# Fitting an antibody to an Aquirufa carrier domain protein

A methionine opens the chain of our target, a carrier domain-containing protein from Aquirufa. It offers a binder both an oily side chain and a polar backbone, beside a surface of helices and loops.

Target sequence: MNFKHWLITQIASEASIAEEEVDCDMAFEHFNLDSLSIVSISFEMESVFQLENVDPSLFSEFNTINKLCVWMENQQ

Starting antibody Fv: VH: QVQLVQSGAEVKKPGASVKVSCKAFGYTFTFRYMHWVRQAPGQGLEWVGWIDPEDGETNYAQKFQGRVTMTRDTSISTAYMELSRLRSDDTAVYYCARDFNGLDAADIWGQGTMVTVSS VL: DIQMTQSPSSVSASVGDRVTIACRASESIDNDLNWYQQRPGKAPQLLIYAASFLKSGVPSRFSGSGSGTDFTLTINSLQPEDFATYYCQQFKKLPLTFGGGTKLEIK

Computed backbone of the complex, before any changes:
């Protein structure tokens, strides 16, 4: 399973950019994502990975794709 | 157009090795895992392993551990699978298949490479 | 390894029928299941990922359901082009493992 690629796909979709344009070390705030986008990604993360109570604040604590990917790997 | 093009059919004797190539077109080769899956004639699908083309990290099914090596050449967007110490039950079509979205689902498959192992 | 058991191994149905194909995992895999269609002489094609998500371009007559150990692929209103073998595949644990396949024959 490639959590990094899954996150790239979600960010690219919500930010309306190509996957190749996604910088995995860029803070989520710099992708011009609003709070509804973060909630949407959090909901999809819960549904796809069968996680409970994925809090949108996770995107502030682990504020890049690379950091959040490490957290997701640890949930396995 | 996204596609994977594999090397041609091979006939091998028991004890030999085979190396199958898989060239990627139409997407960024390093952004997606490459799976290798085989199918013996008239049989189901069997996962061999994957390679991450970005750094060359691999994971092999235990039954192939020690006999399979997956590599890539990012300069020509090509993945390789080498299987050694071949035996008759390695006779199969070998597919490369691109990971779709990080959930170990393969969306684009090569045309397959028939490897026949006979004395 | 996680064993995937498909049933039935083959099924005959008529165009327009509703067909269900079952897949059972030897242990809970949550919703970590993909479905493939393989037409004779062709490479497999992805239909459904993560148990219930329809791959883009796949007709809406295909649907997936289930979680845990029991999963179902449903084809509503079977079409002639649906002649194929269908495989489930788990991704909860490595190695990735496939079911034995269900061959769909149209009468």
């Amino acid at each position: 399973m490639n959590f990094k690629h899954w996150l790239i796909t979600q960010i690219a979709s919500e930010a309306s950019i190509a996957e190749e344009e996604v910088d995995c070390d860029m803070a989520f705030e710099h992708f011009n994502l609003d709070s509804l986008s973060i909630v949407s990604i959090s909901f999809e993360m819960e549904s796809v990975f069968q996680l409970e109570n994925v809090d949108p604040s996770l995107f502030s604590e682990f504020n890049t794709i690379n950091k959040l990917c490490v957290w997701m790997e640890n949930q396995q | 157009q996204v596609q994977l093009v594999q090397s041609g059919a091979e006939v091998k004797k028991p004890g030999a090795s085979v190396k199958v190539s898989c060239k990627a077109f139409g997407y960024t080769f390093t952004f997606r895992y490459m799976h290798w899956v085989r199918q013996a004639p008239g049989q189901g699908l069997e996962w061999v392993g994957w390679i991450d083309p970005e750094d060359g990290e691999t994971n092999y099914a235990q039954k192939f551990q020690g006999r399979v090596t997956m590599t890539r050449d990012t300069s020509i967007s090509t993945a390789y699978m080498e299987l050694s110490r071949l035996r008759s039950d390695d006779t199969a079509v070998y597919y490369c298949a691109r990971d779709f979205n990080g959930l170990d689902a393969a969306d684009i498959w090569g045309q397959g490479t028939m490897v026949t192992v006979s004395s | 390894d996680i064993q995937m058991t498909q049933s039935p191994s083959s099924v005959s149905a008529s165009v327009g029928d509703r067909v269900t194909i079952a897949c059972r995992a030897s242990e809970s895999i949550d919703n970590d299941l993909n479905w493939y269609q393989q037409r004779p002489g062709k490479a497999p094609q992805l239909l459904i990922y993560a148990a219930s998500f329809l791959k883009s371009g796949v007709p809406s007559r295909f649907s997936g359901s289930g979680s845990g150990t029991d999963f179902t692929l449903t084809i509503n209103s079977l079409q002639p082009e649906d002649f194929a073998t269908y495989y489930c595949q788990q991704f909860k644990k490595l190695p990735l493992t496939f079911g034995g396949g269900t061959k769909l024959e149209i009468k």

The structures and binding outcomes here are all predictions, with no measurements behind them. Residues are numbered sequentially along each chain, not by an antibody scheme.

In the starting design, our first running best, the CDR-H3 loop meets target M1, N2, H5, W6, V48 and F49. CDR-H1 reaches target E19 and E20, while the light chain lies against target M1, S47, V48 and Q50.

Variant 1. Heavy-chain Y33T + D99T scores below the starting design. Heavy-chain Y33, in CDR-H1, rests against target N2, while D99, in CDR-H3, only grazes target H5. The variant cannot be placed reliably on the target. Losing the ring or the charge could be responsible, and the pair does not separate these possibilities.

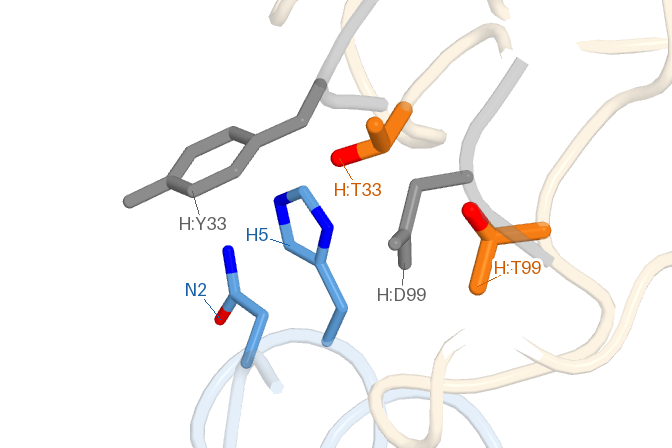
Heavy-chain Y33T + D99T beside target N2 and H5, with old side chains in gray, new ones in orange and target residues in blue. Here and below, any dashes link polar atoms that lie close in one sampled model; some don't hold up in repeat predictions, and the text doesn't count them.

Variant 2. Light-chain D32Y + L94D is a better predicted binder and becomes the running best. In CDR-L1, D32 only brushes target M1 and V48, whereas tyrosine packs against target M1 and F49 and hydrogen-bonds to Q76. Position 94, in CDR-L3, has no lasting contact either way. Target H5 also trades a hydrogen bond with heavy-chain R32 for one with the F31 backbone. A ring covering oily side chains is a plausible source of the gain, but the replacements arrive together, and both carry forward.

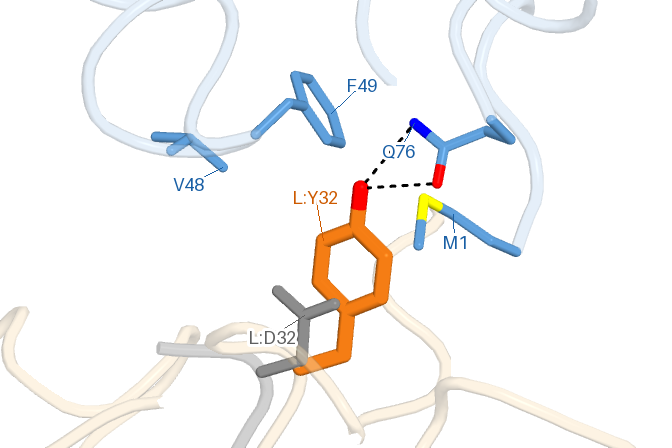
Light-chain D32Y with target M1, V48, F49 and Q76.

Variant 3. With light-chain N31D + F53G, predicted affinity decreases sharply. In the running best, light-chain N31 hydrogen-bonds to the backbone of target V48 and leans on Q50, while F53, in CDR-L2, covers target S47 and V48. No dependable arrangement emerges for the variant. Aspartate lacks asparagine's hydrogen-bond donor and glycine has no side chain to pack, so either could do harm.

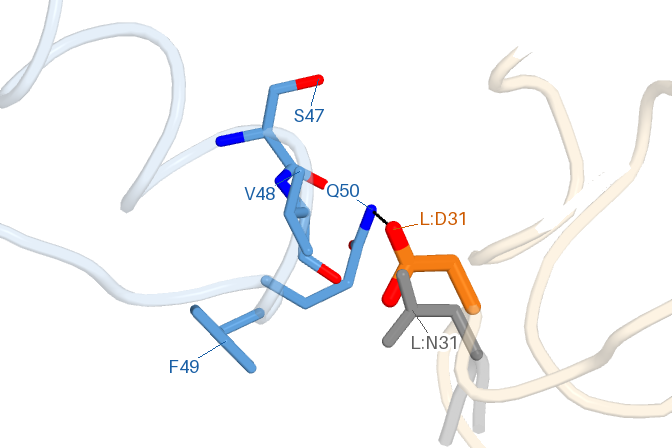
Light-chain N31D with target S47, V48, F49 and Q50.

Variant 4. Heavy-chain R32Y scores far below the running best. This CDR-H1 arginine lies against target H5 and forms a salt bridge with target E19. Where the tyrosine would sit is uncertain, but it cannot supply a positive charge, which likely contributes to the loss.

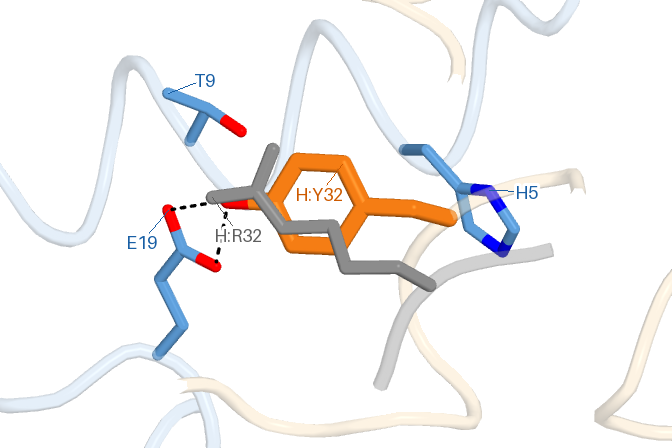
Heavy-chain R32Y with target H5, T9 and E19.

Variant 5. Heavy-chain F31W + L103G is a much poorer predicted binder. Heavy-chain F31 rests on target E19 and E20, and L103, in CDR-H3, nestles among target W6, V48 and F49. The variant's placement is unresolved. Glycine would leave that hydrophobic patch uncovered, and the bulkier tryptophan might fit badly too.

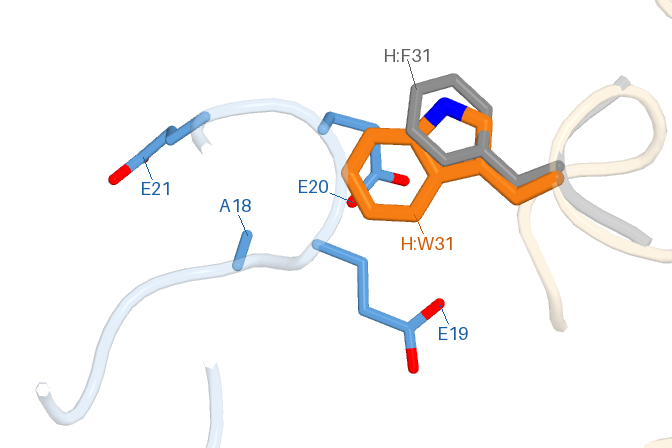
Heavy-chain F31W, laid onto the earlier design's pose, with target A18, E19, E20 and E21.

Variant 6. Predicted affinity decreases with light-chain Y32V. The tyrosine spans target M1 and F49 and hydrogen-bonds to Q76, while the valine variant has no trustworthy modelled position. Valine is hydrophobic but short and has no hydroxyl, suggesting that this spot rewards reach or hydrogen bonding beyond simple oiliness.

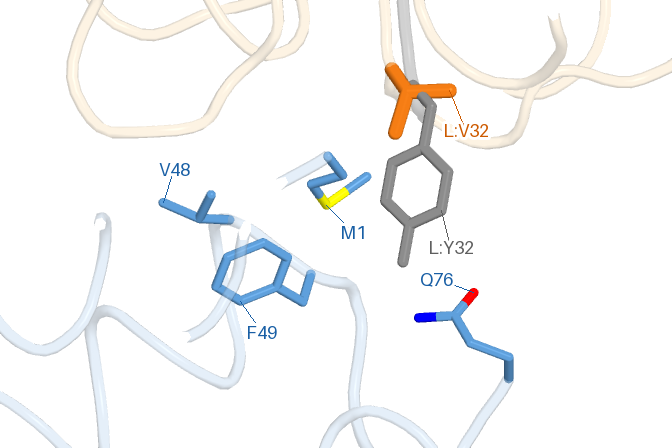
Light-chain Y32V with target M1, V48, F49 and Q76.

Variant 7. Heavy-chain N101Q + L103M is a poorer predicted binder. At CDR-H3 position 101, glutamine keeps asparagine's contact with target T9 and adds a backbone-to-backbone hydrogen bond with target W6. Methionine still touches target V48 and F49 but loses leucine's packing against W6. Branched leucine may fill the patch better, though neither replacement is tested alone.

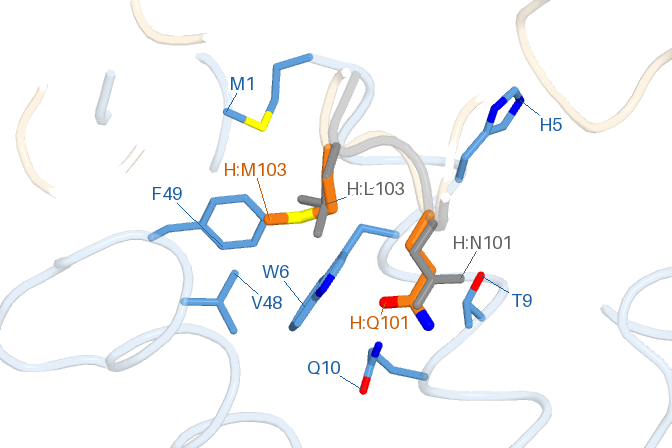
Heavy-chain N101Q + L103M with target residues including W6, T9, V48 and F49.

Variant 8. Light-chain D30R scores above the running best and takes its place. The CDR-L1 aspartate has no persistent target contact, whereas arginine hydrogen-bonds to the backbone of target F49 and Q50. Its length and donor groups probably let it engage carbonyl oxygens that aspartate cannot. The gain comes despite losing the hydrogen bond between the heavy-chain F31 backbone and target H5.

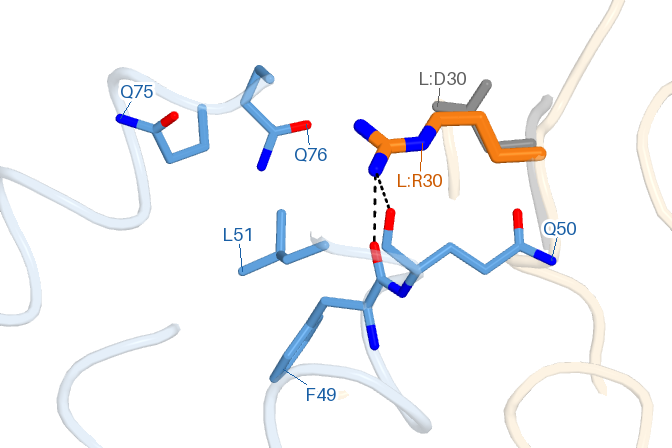
Light-chain D30R with target F49, Q50, L51, Q75 and Q76.

Variant 9. Heavy-chain N101D brings a large decrease in predicted affinity. The asparagine sits against target T9, and with aspartate the complex cannot be modelled with confidence. The side chains are nearly the same size, so the likelier problem is the added negative charge or the missing amide donor.

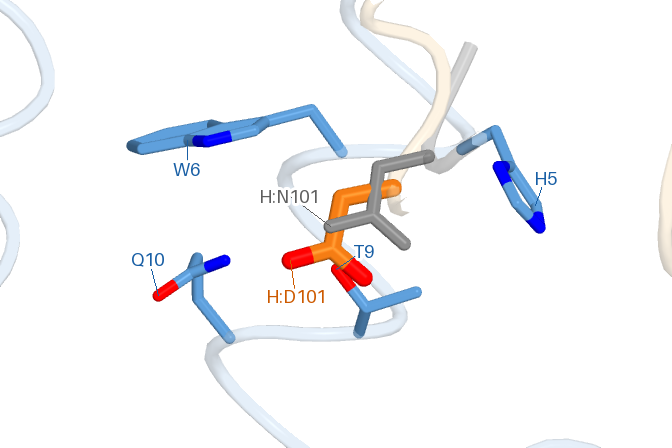
Heavy-chain N101D with target H5, W6, T9 and Q10.

Variant 10. Light-chain N31L is a far poorer predicted binder. Asparagine hydrogen-bonds to the target V48 backbone and touches Q50, while the leucine's contacts are uncertain. Like the aspartate in variant 3, leucine keeps roughly the same bulk without a side-chain donor, which points to that hydrogen bond as important.

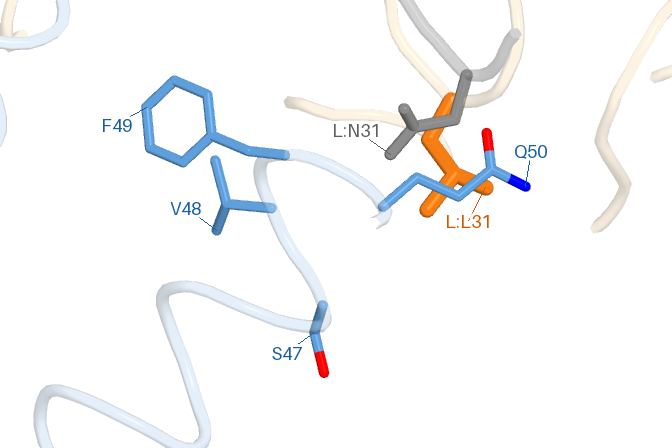
Light-chain N31L with target S47, V48, F49 and Q50.

Variant 11. Light-chain R30G scores below the running best. Arginine's hydrogen bonds to the target F49 and Q50 backbone give way to a faint touch on Q50, and light-chain S67, in the framework, loses its bond to that glutamine. New hydrogen bonds, from heavy-chain R32 to target H5 and from light-chain N31 to the target S47 backbone, apparently do not compensate. Arginine stays.

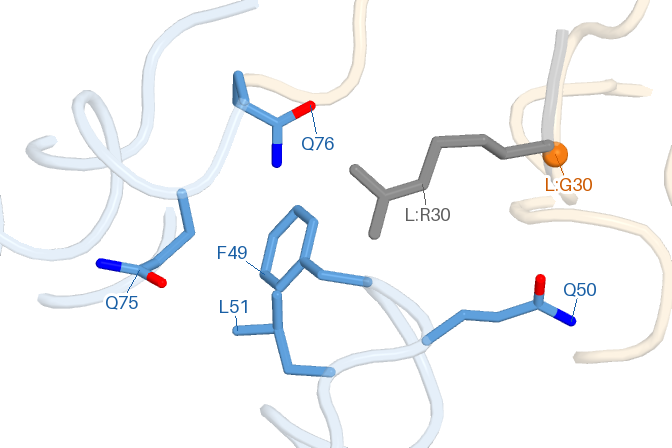
Light-chain R30G with target F49, Q50, L51, Q75 and Q76.

Variant 12. With light-chain F53L, predicted affinity increases, and the replacement carries forward. Leucine covers target S47 and V48, as phenylalanine does. In addition, light-chain A50 now meets target V48, and light-chain N31 gains a hydrogen bond to the target S47 backbone. A smaller side chain that still packs may let its neighbours settle closer.

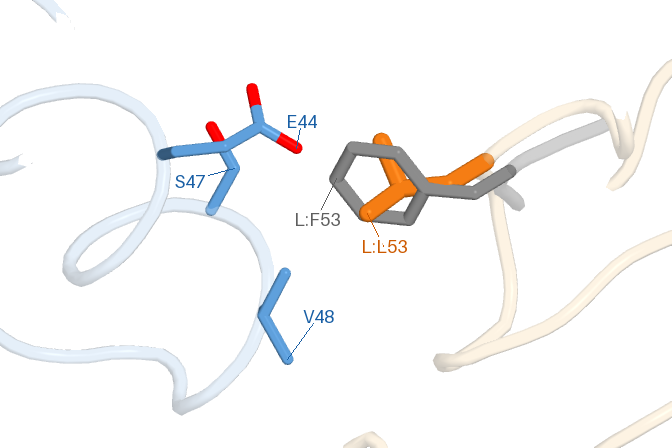
Light-chain F53L with target E44, S47 and V48.

Variant 13. Light-chain F91T is a poorer predicted binder. The CDR-L3 phenylalanine presses against target M1, which threonine scarcely reaches, and light-chain A50 loses its contact with target V48. The heavy chain gains contacts: Y33 with target N2, L103 with target M1, and a backbone hydrogen bond between N101 and target W6. Added contacts evidently do not guarantee a better prediction.

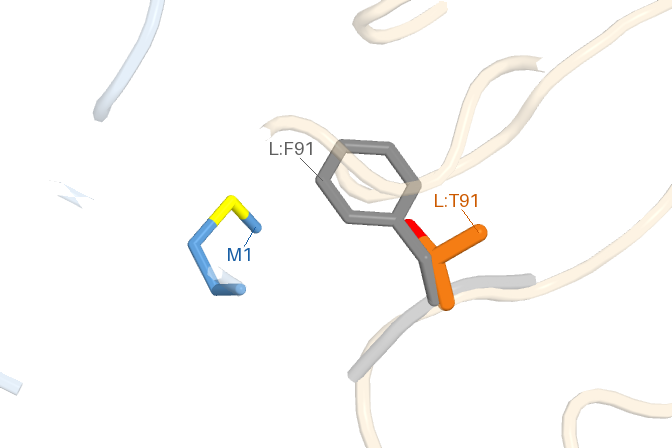
Light-chain F91T with target M1.

Variant 14. Light-chain F91N scores above the running best and replaces it. Asparagine also gives up the ring's packing for a glancing touch on target M1, so losing that packing cannot by itself account for threonine's result. The contacts do not explain why asparagine is favored.

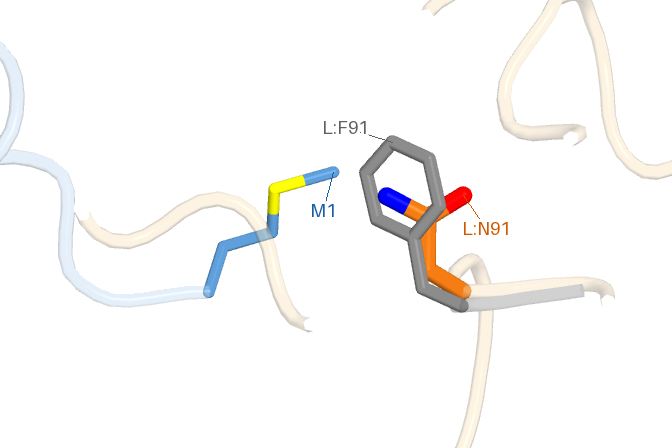
Light-chain F91N with target M1.

Variant 15. Predicted affinity decreases steeply with heavy-chain L103N. Leucine contacts target M1, W6, V48 and F49, while asparagine keeps only M1. Farther away, heavy-chain T28 stops packing against target E20. A polar amide of similar size seems a poor match for this oily patch, in line with the losses in the earlier pairs that remove the leucine.

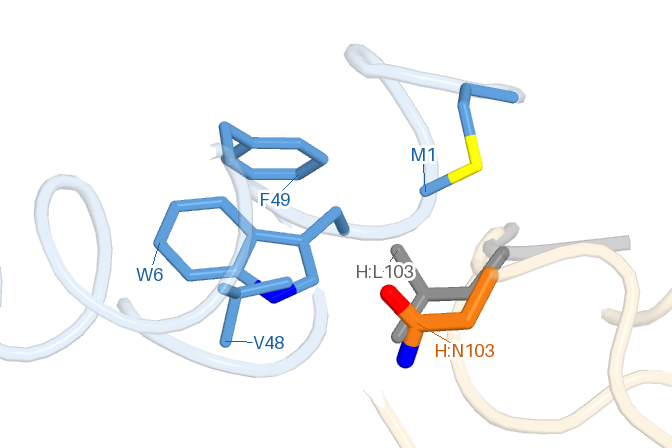
Heavy-chain L103N with target M1, W6, V48 and F49.

The best design overall is variant 14, a far better predicted binder than the start, with a confidently modelled interface. It carries light-chain D30R + D32Y + F53L + F91N + L94D and an unchanged heavy chain.

Final sequences: VH: QVQLVQSGAEVKKPGASVKVSCKAFGYTFTFRYMHWVRQAPGQGLEWVGWIDPEDGETNYAQKFQGRVTMTRDTSISTAYMELSRLRSDDTAVYYCARDFNGLDAADIWGQGTMVTVSS VL: DIQMTQSPSSVSASVGDRVTIACRASESIRNYLNWYQQRPGKAPQLLIYAASLLKSGVPSRFSGSGSGTDFTLTINSLQPEDFATYYCQQNKKDPLTFGGGTKLEIK

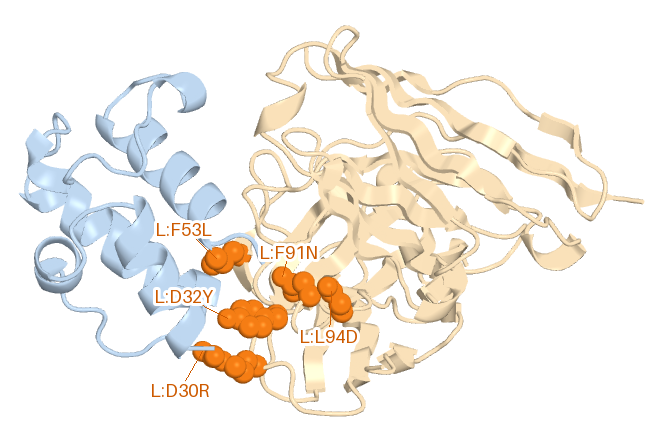
The whole final complex, with the target in pale blue, the binder in pale orange and side chains that differ from the start as orange spheres.

Against this target, the predictions favor a hydrophobic centre ringed by polar contacts. Leucine at heavy-chain 103 covers target M1, W6, V48 and F49. Tyrosine at light-chain 32 shares that patch and reaches target Q76, while leucine suits light-chain 53, over target S47 and V48, better than phenylalanine.

Around the edge, they favor hydrogen-bond donors facing the target backbone from S47 to Q50: arginine at light-chain 30 and asparagine at 31. They also favor arginine at heavy-chain 32, opposite target E19, and neutral asparagine at heavy-chain 101, beside target T9. Asparagine is preferred at light-chain 91 for unclear reasons, and light-chain D94 has no demonstrated role of its own.

The single replacements with the largest predicted costs show what to avoid: a polar side chain at heavy-chain 103, a negative charge at heavy-chain 101, loss of the positive charge at heavy-chain 32, and loss of the donor at light-chain 31.